Q: The target is the bacterial molybdopterin synthase sulfur carrier subunit.

Target sequence: MATVIFFASIREDLGTNQMSVDIESGTRVSALINALATMNGPEWGAILKAENIKIAVNQELITSDIELNAQDEVAFFPPVTGG

Starting nanobody, numbered sequentially along the chain: QVQLQESGGGLVQAGGSLRLSCTTSGFTDDDFVLSWFRQAPGEEREFVGAITWKVGIKDYADSVKGRFTISRDNAKNTFYLQMNSLKTEDTAVYYCAKRDAGRRGYRSPEYDYWGQGTQVTVSS

This is the structural model for those sequences.
């Protein structure tokens, strides 16, 4: 199962700090976000797609829409203010 | 006319396996959530698991994680519940249900369409 982790204001806005979901290997991060919005409500899409959201996969920041493995850890961080 | 129909229920011994099917028709939405619920006599309907239709990510109740798996066959308009390592407490009527993408949560009132149910009985 994949682990999805929400930090700081994202955690507060969504009301949860993490969840486990079953995904197929090859699922793109963008597809995961859309599916989370379908599963949990449209505000999840608005929050997780916000400009300057940072995403880490297995503790490594990503700069593109990568494919996930079924047991990956995906973490969402709010925009960094002032650096 | 949205329709859901469960099949595959029956009697099985504890430790055994059973696969339920839910055949769907009449869906016009781009994406939605399909789920399995179950209800034992005298209990409220309990969420078992969900799948999003478009991407196919899945979520499960803690009581069934690692034992039950949801899958789908888009060509047959069918989704499945594979139940392994069955226990007597899994005995229930199992329902498939559909929830719109604009709703949230896995509570029965969020689901607009329900199948008739199929009985699963697990004997010791």
């Amino acid at each position: 199962m994949a682990t999805v982790i929400f930090f700081a204001s994202i955690r507060e806005d969504l009301g949860t700090n993490q969840m486990s979901v079953d995904i197929e290997s090859g699922t793109r991060v963008s597809a995961l976000i859309n599916a989370l919005a379908t599963m949990n409500g449209p505000e999840w899409g608005a929050i997780l797609k916000a400009e300057n959201i940072k995403i880490a996969v297995n503790q490594e920041l990503i700069t593109s829409d990568i494919e996930l493995n079924a047991q990956d850890e995906v973490a969402f961080f709010p925009p960094v203010t002032g650096g | 006319q949205v329709q859901l129909q469960e099949s595959g229920g029956g009697l099985v011994q504890a430790g055994g396996s059973l696969r339920l099917s839910c055949t769907t028709s009449g869906f016009t939405d781009d994406d939605f959530v399909l789920s399995w619920f179950r209800q034992a006599p005298g209990e409220e309907r309990e969420f078992v698991g969900a799948i999003t239709w478009k991407v196919g990510i899945k979520d499960y109740a803690d009581s069934v994680k690692g034992r039950f798996t949801i899958s789908r066959d888009n060509a047959k308009n069918t989704f499945y519940l594979q139940m392994n390592s069955l226990k007597t407490e899994d005995t229930a009527v199992y329902y498939c249900a559909k929830r719109d993408a604009g709703r949230r949560g896995y509570r029965s009132p969020e689901y607009d369409y329900w199948g008739q149910g199929t009985q699963v009985t697990v004997s010791s």

A: All structures and outcomes here are computed predictions, and none has been confirmed by experiment.

Q: Binder V55, in CDR2, rests against A31 and A35 in a target helix. Does V55→Y leave affinity intact?

A: Predicted affinity actually increases, and this variant becomes the parent. The tyrosine keeps both contacts and adds target N34, so its broad ring probably covers the helix better. Elsewhere, binder T52, Y60 and G105 gain contacts, while binder I57 loses target L36 and M39.

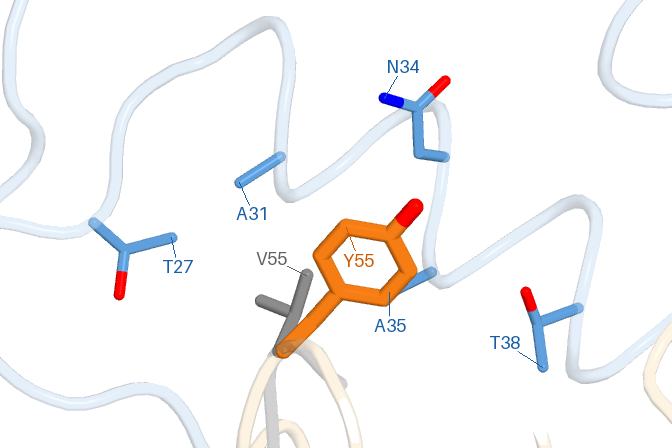
V55→Y near target A31, N34 and A35, with the old side chain gray, the new one orange and target residues blue. Throughout, dashed lines are the polar contacts of just the one model drawn; the text follows the consensus of the predictions, so the two can differ.

Q: Binder G105, in CDR3, shares a backbone hydrogen bond with target M39. Should G105→M go into affinity maturation?

A: No, it is predicted to undermine binding. The methionine keeps that bond and leans on target M39, but the salt bridge between binder R104 and target E43 disappears. Replacing a flexible glycine may restrict how the loop settles.

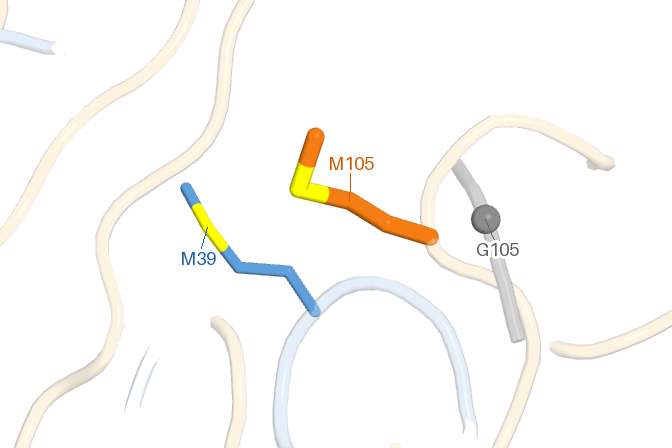
G105→M beside target M39.

Q: Binder V33, in CDR1, sits against target T38. Does V33→S make the nanobody bind better?

A: No, modelled binding is far worse. Serine only grazes target T38 and M39, and binder R99 and A101 lose their hold on T38. The branched, nonpolar valine probably supports this cluster in a way that a small polar group cannot.

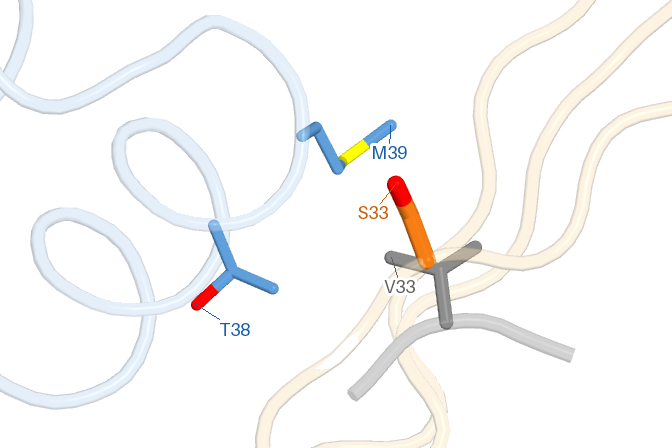
V33→S with target T38 and M39.

Q: Binder K58, in CDR2, lies against target D22 and shares a backbone hydrogen bond with it. Binder R103, in CDR3, skims target T38, N40 and G41. Tell me whether K58→H + R103→Q affects binding.

A: It seems to: predicted binding weakens sharply, so the parent stays. No reliable arrangement of the complex emerges, leaving no contacts to interpret, and neither edit can be blamed alone.

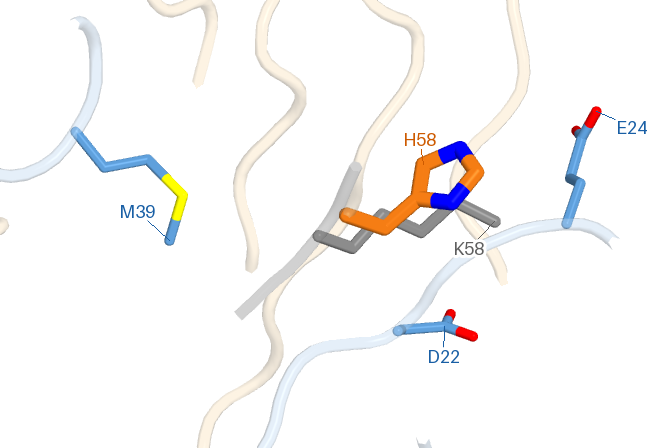
K58→H near target D22, E24 and M39.

Q: Binder T52, in CDR2, nestles against target A35, T38 and M39. Does T52→L leave affinity intact?

A: No, expected affinity drops steeply, and the nanobody cannot be placed with confidence. Leucine may be too long for this spot against the helix, or the threonine hydroxyl may help shape the binder's loop.

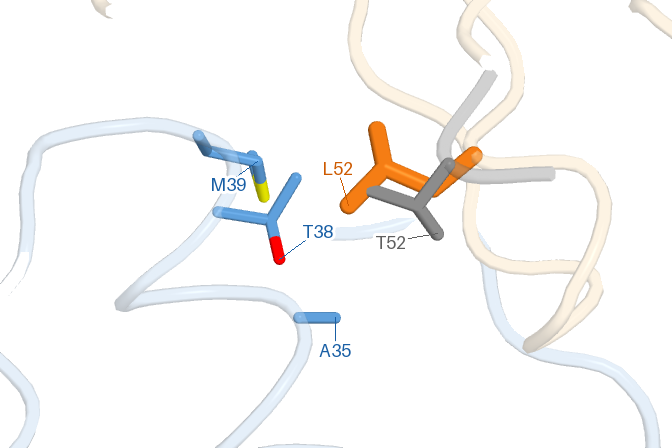
T52→L with target A35, T38 and M39.

Q: Binder Y55 covers target A31, N34 and A35. Should Y55→S be carried into maturation?

A: No, it severely undermines predicted binding, and the bound geometry becomes uncertain. Serine retains a hydroxyl but lacks the ring, which suggests that the tyrosine's broad surface matters here.

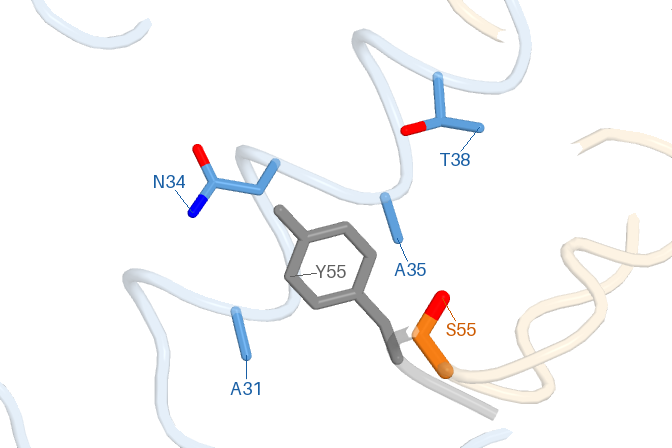
Y55→S beside target A31, N34, A35 and T38.

Q: Back at binder T52, which touches target A35, T38 and M39, does T52→F improve binding?

A: No, computed binding is much worse, with no dependable placement on the target. Leucine and phenylalanine both add bulk and remove the hydroxyl, so crowding is plausible but cannot be separated from the loss of that polar group.

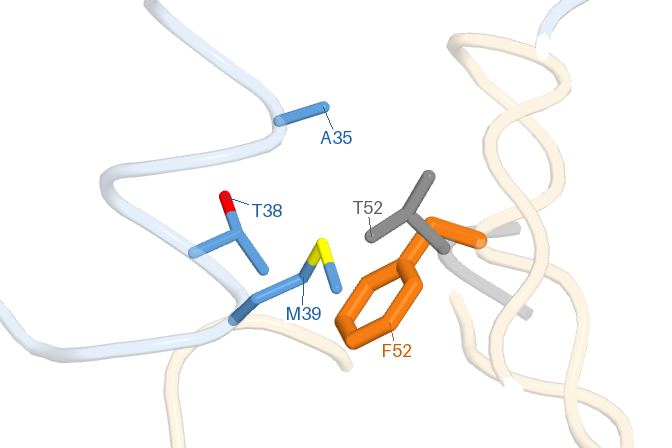
T52→F with target A35, T38 and M39.

Q: Binder D59, in CDR2, contacts target M39, while binder R103 brushes target T38, N40 and G41. Tell me whether D59→R + R103→Y affects binding.

A: It seems to: predicted binding improves, and both edits enter the parent. R59 reaches target M19 as well as M39, perhaps because its long side chain suits methionines better than a short acid does. Y103 forms a backbone hydrogen bond with target G41, while binder G105 loses its bond to target M39. This variant alone cannot divide the credit.

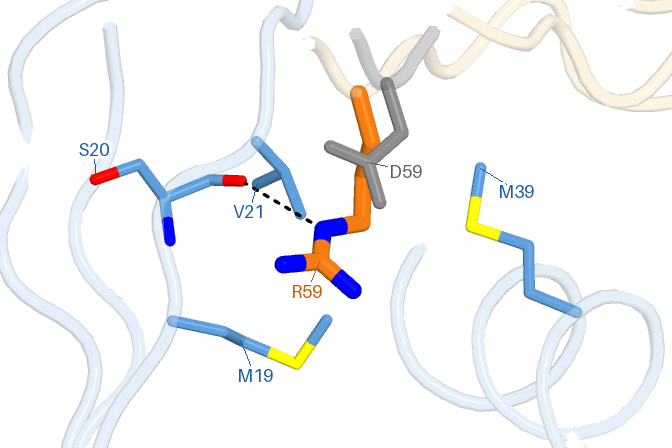
D59→R near target M19, S20, V21 and M39.

Q: Binder D31, in CDR1, hydrogen-bonds to target T38. Does D31→K preserve affinity?

A: No, modelled affinity falls a long way. Lysine hardly reaches target T38, and the bond is gone. Aspartate can accept a hydrogen bond from a threonine hydroxyl and lysine's side chain cannot, which probably explains the loss.

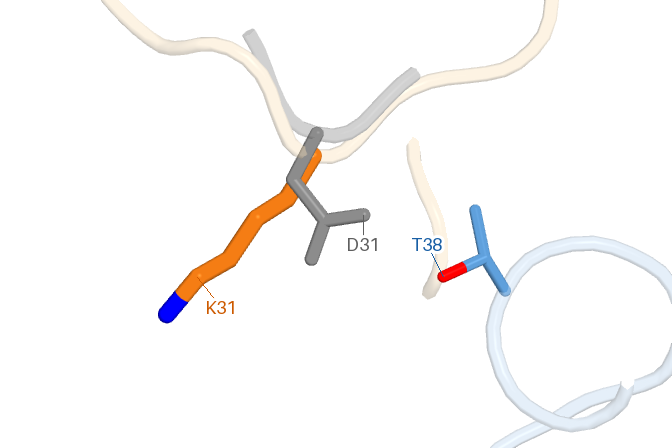
D31→K beside target T38.

Q: Binder Y103 bonds through its backbone to target G41. Should the reversal Y103→R go into maturation?

A: It is optional, since predicted binding is about the same, and the parent keeps tyrosine. Arginine makes only glancing contact with target T38, N40 and G41, and a salt bridge from binder K58 to target D22 is lost. That tolerance points to D59→R as the main source of the earlier pair's gain.

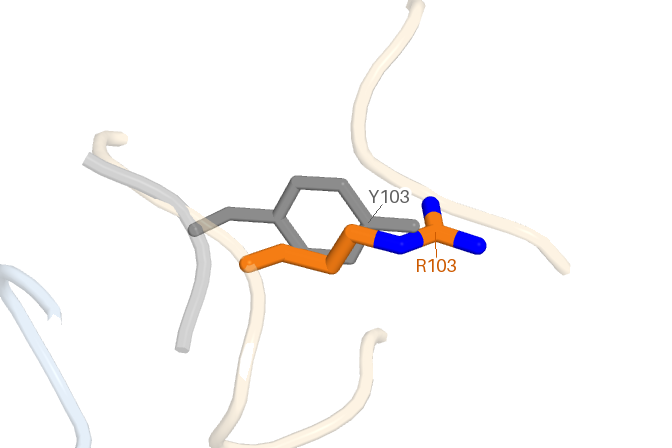
Y103→R, with no target residue near enough to be drawn.

Q: In CDR3, binder A101 rests on target T38, and binder G102 lightly touches target A37, T38, G41 and P42. Does A101→L + G102→Y make it bind better?

A: No, it is predicted to bind far worse. Leucine still meets target T38, but tyrosine finds no stable partner, and both the bond to target G41 and the salt bridge to target E43 vanish. The added bulk may displace the loop, though either edit could be responsible.

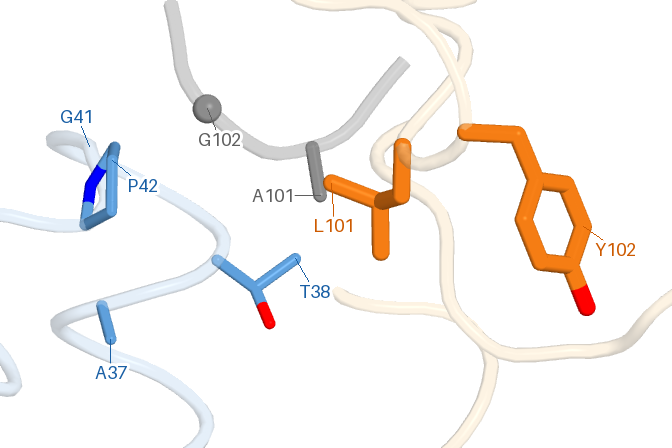
A101→L + G102→Y near target A37, T38, G41 and P42.

Q: Binder Y55 lies over target A31, N34 and A35, and its CDR2 neighbor I57 meets target I23, L32 and A35. Tell me whether Y55→R + I57→V affects binding.

A: It seems to: computed binding weakens greatly, and no trustworthy complex emerges. Trading a ring for a charge while shortening the isoleucine may spoil the fit to this largely nonpolar patch, but the two effects are not separated.

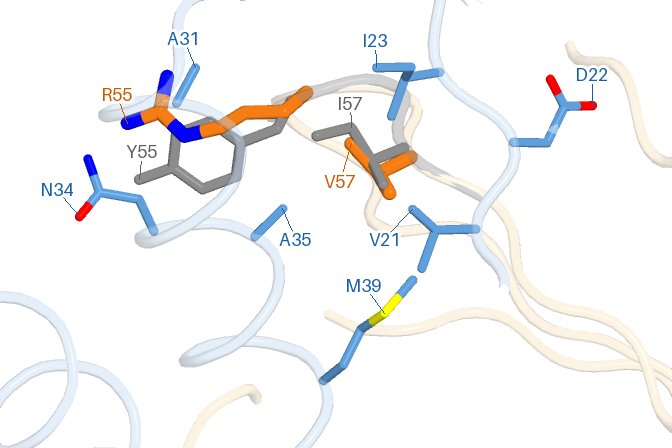
Y55→R + I57→V near target V21, I23, A31, N34 and A35.

Q: Binder R104, in CDR3, forms a salt bridge with target E43. Does R104→G leave affinity intact?

A: Yes, predicted affinity is essentially intact, though the parent retains arginine. Glycine loses the bridge and only skims target M39, N40 and G41. The charge pair apparently adds little, perhaps because water competes for both partners.

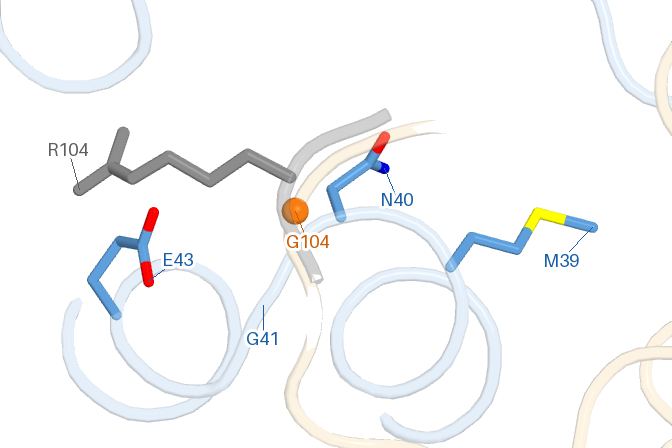
R104→G with target M39, N40, G41 and E43.

Q: Should Y55→L go into maturation, replacing the binder's ring over target A31, N34 and A35?

A: No, it is expected to undermine binding badly, and the nanobody's position becomes unreliable. Nonpolar character alone seems insufficient. Tyrosine outranks valine, serine and leucine, which suggests that its size and flat shape suit this helix.

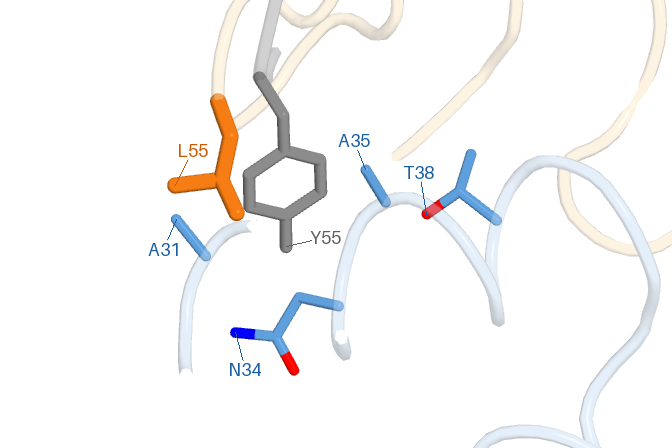
Y55→L beside target A31, N34, A35 and T38.

Q: Binder F32, in CDR1, just grazes target T38. Does F32→Y improve binding?

A: No, modelled binding stays about the same, and the edit is not kept. Tyrosine touches target T38 just as lightly, while binder I57 picks up target M39. The added hydroxyl appears to have little to do at the interface.

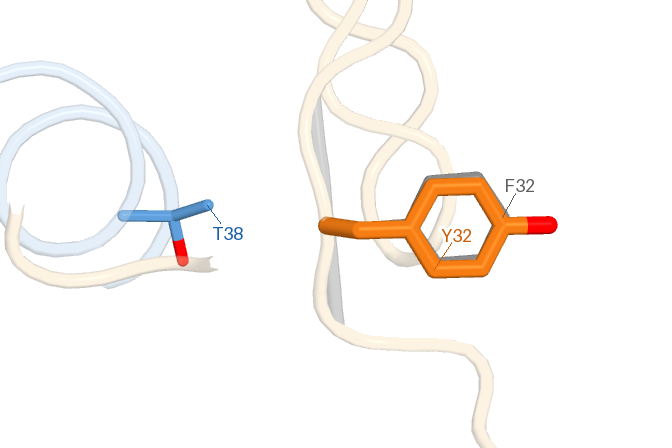
F32→Y near target T38.

Q: Binder R59 contacts target M19 and M39, and binder Y106, in CDR3, also leans on M39. Tell me whether R59→K + Y106→F affects binding.

A: It seems to: predicted binding improves, making this variant the parent. Both new residues keep the same partners. Binder G105 regains its backbone bond to target M39, while binder K58 loses its salt bridge to target D22. Slimmer side chains may fit the methionines better, but the contacts do not clearly explain the gain, and neither edit is isolated.

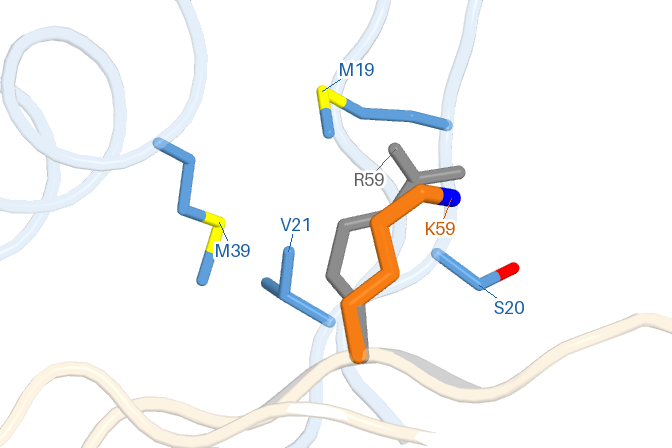
R59→K near target M19, S20, V21 and M39.

Q: Binder G102 passes close to target A37, T38, G41 and P42. Does G102→L preserve affinity?

A: No, computed affinity drops. Leucine makes no lasting target contact. Binder A101, Y103 and K65 lose their links to target T38, G41 and M1 respectively, although binder R104 gains target N40. As in the variant containing G102→Y, the loop may need glycine's small size or flexibility.

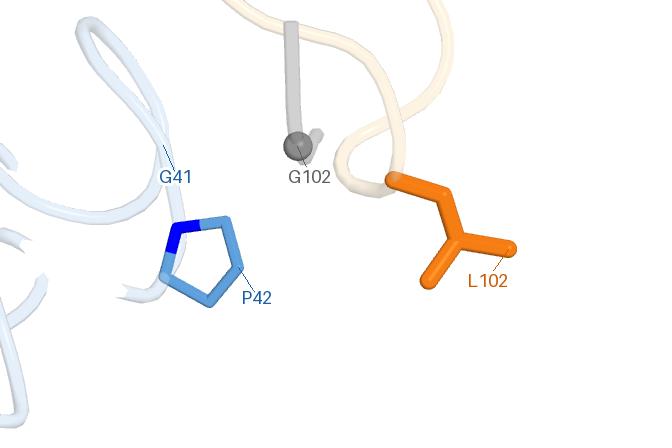
G102→L beside target G41 and P42.

Q: Binder K58 lies against target D22, and their backbones are hydrogen-bonded. Should K58→A go into maturation?

A: Yes, it is predicted to boost binding, and it joins the parent. Alanine keeps only the backbone bond, and binder K59 and G105 lose contacts with target M39. The lysine side chain seems dispensable, but these losses do not explain the improvement.

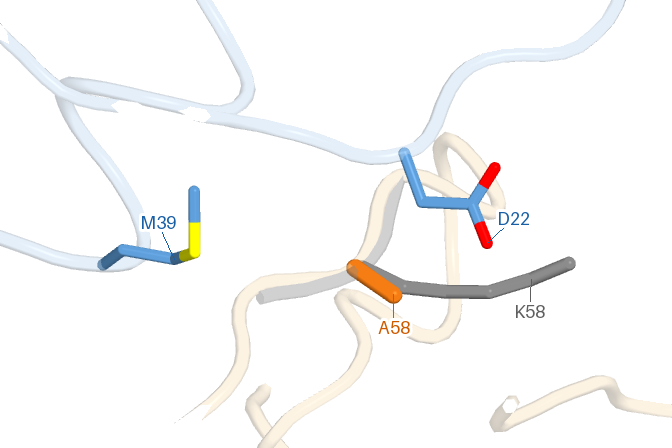
K58→A with target D22 and M39.

Q: Binder Y55 spans target A31, N34 and A35, and binder Y103 has its backbone bond to target G41. Does Y55→R + Y103→V make it bind better?

A: No, predicted binding is far worse. R55 keeps target A31 and A35 but loses N34. V103 gives up the backbone bond and merely brushes target M39, which binder K59 touches again. The result fits the other variants lacking Y55, though the edit at 103 may contribute.

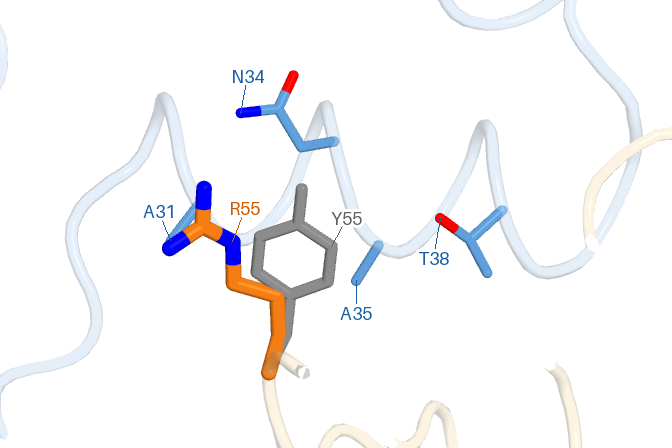
Y55→R near target A31, N34, A35 and T38.

Q: Which variant ranks highest overall?

A: The one carrying V55→Y + K58→A + D59→K + R103→Y + Y106→F relative to the start. It is predicted to bind far better than the starting nanobody, and its interface is modelled with confidence.

Its sequence: QVQLQESGGGLVQAGGSLRLSCTTSGFTDDDFVLSWFRQAPGEEREFVGAITWKYGIAKYADSVKGRFTISRDNAKNTFYLQMNSLKTEDTAVYYCAKRDAGYRGFRSPEYDYWGQGTQVTVSS

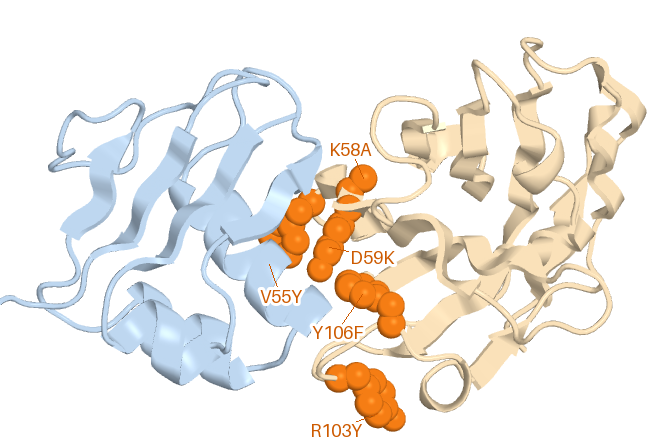
The whole final complex, with the target pale blue, the binder pale orange and side chains that differ from the start as orange spheres.

Q: What does this target want from a binder?

A: The predictions favor close coverage of the target's helical surface from A31 to M39. On the binder, that means tyrosine at 55, compact threonine at 52, nonpolar valine at 33 and a hydrogen-bond acceptor such as aspartate at 31. Binder I57, A101 and F106 add nonpolar contacts, and R99 bonds to the backbone of target T38 and M39, though none of these is tested alone.

Along the target's strand, they favor alanine at binder 58, with its backbone bond to target D22, and a long, positively charged side chain at binder 59 against target M19. Binder 32, 103 and 104 each tolerate the single replacement examined. The predictions argue against bulk at binder 52, large side chains in place of glycines 102 and 105, serine at 33, lysine at 31 and losing the ring at 55.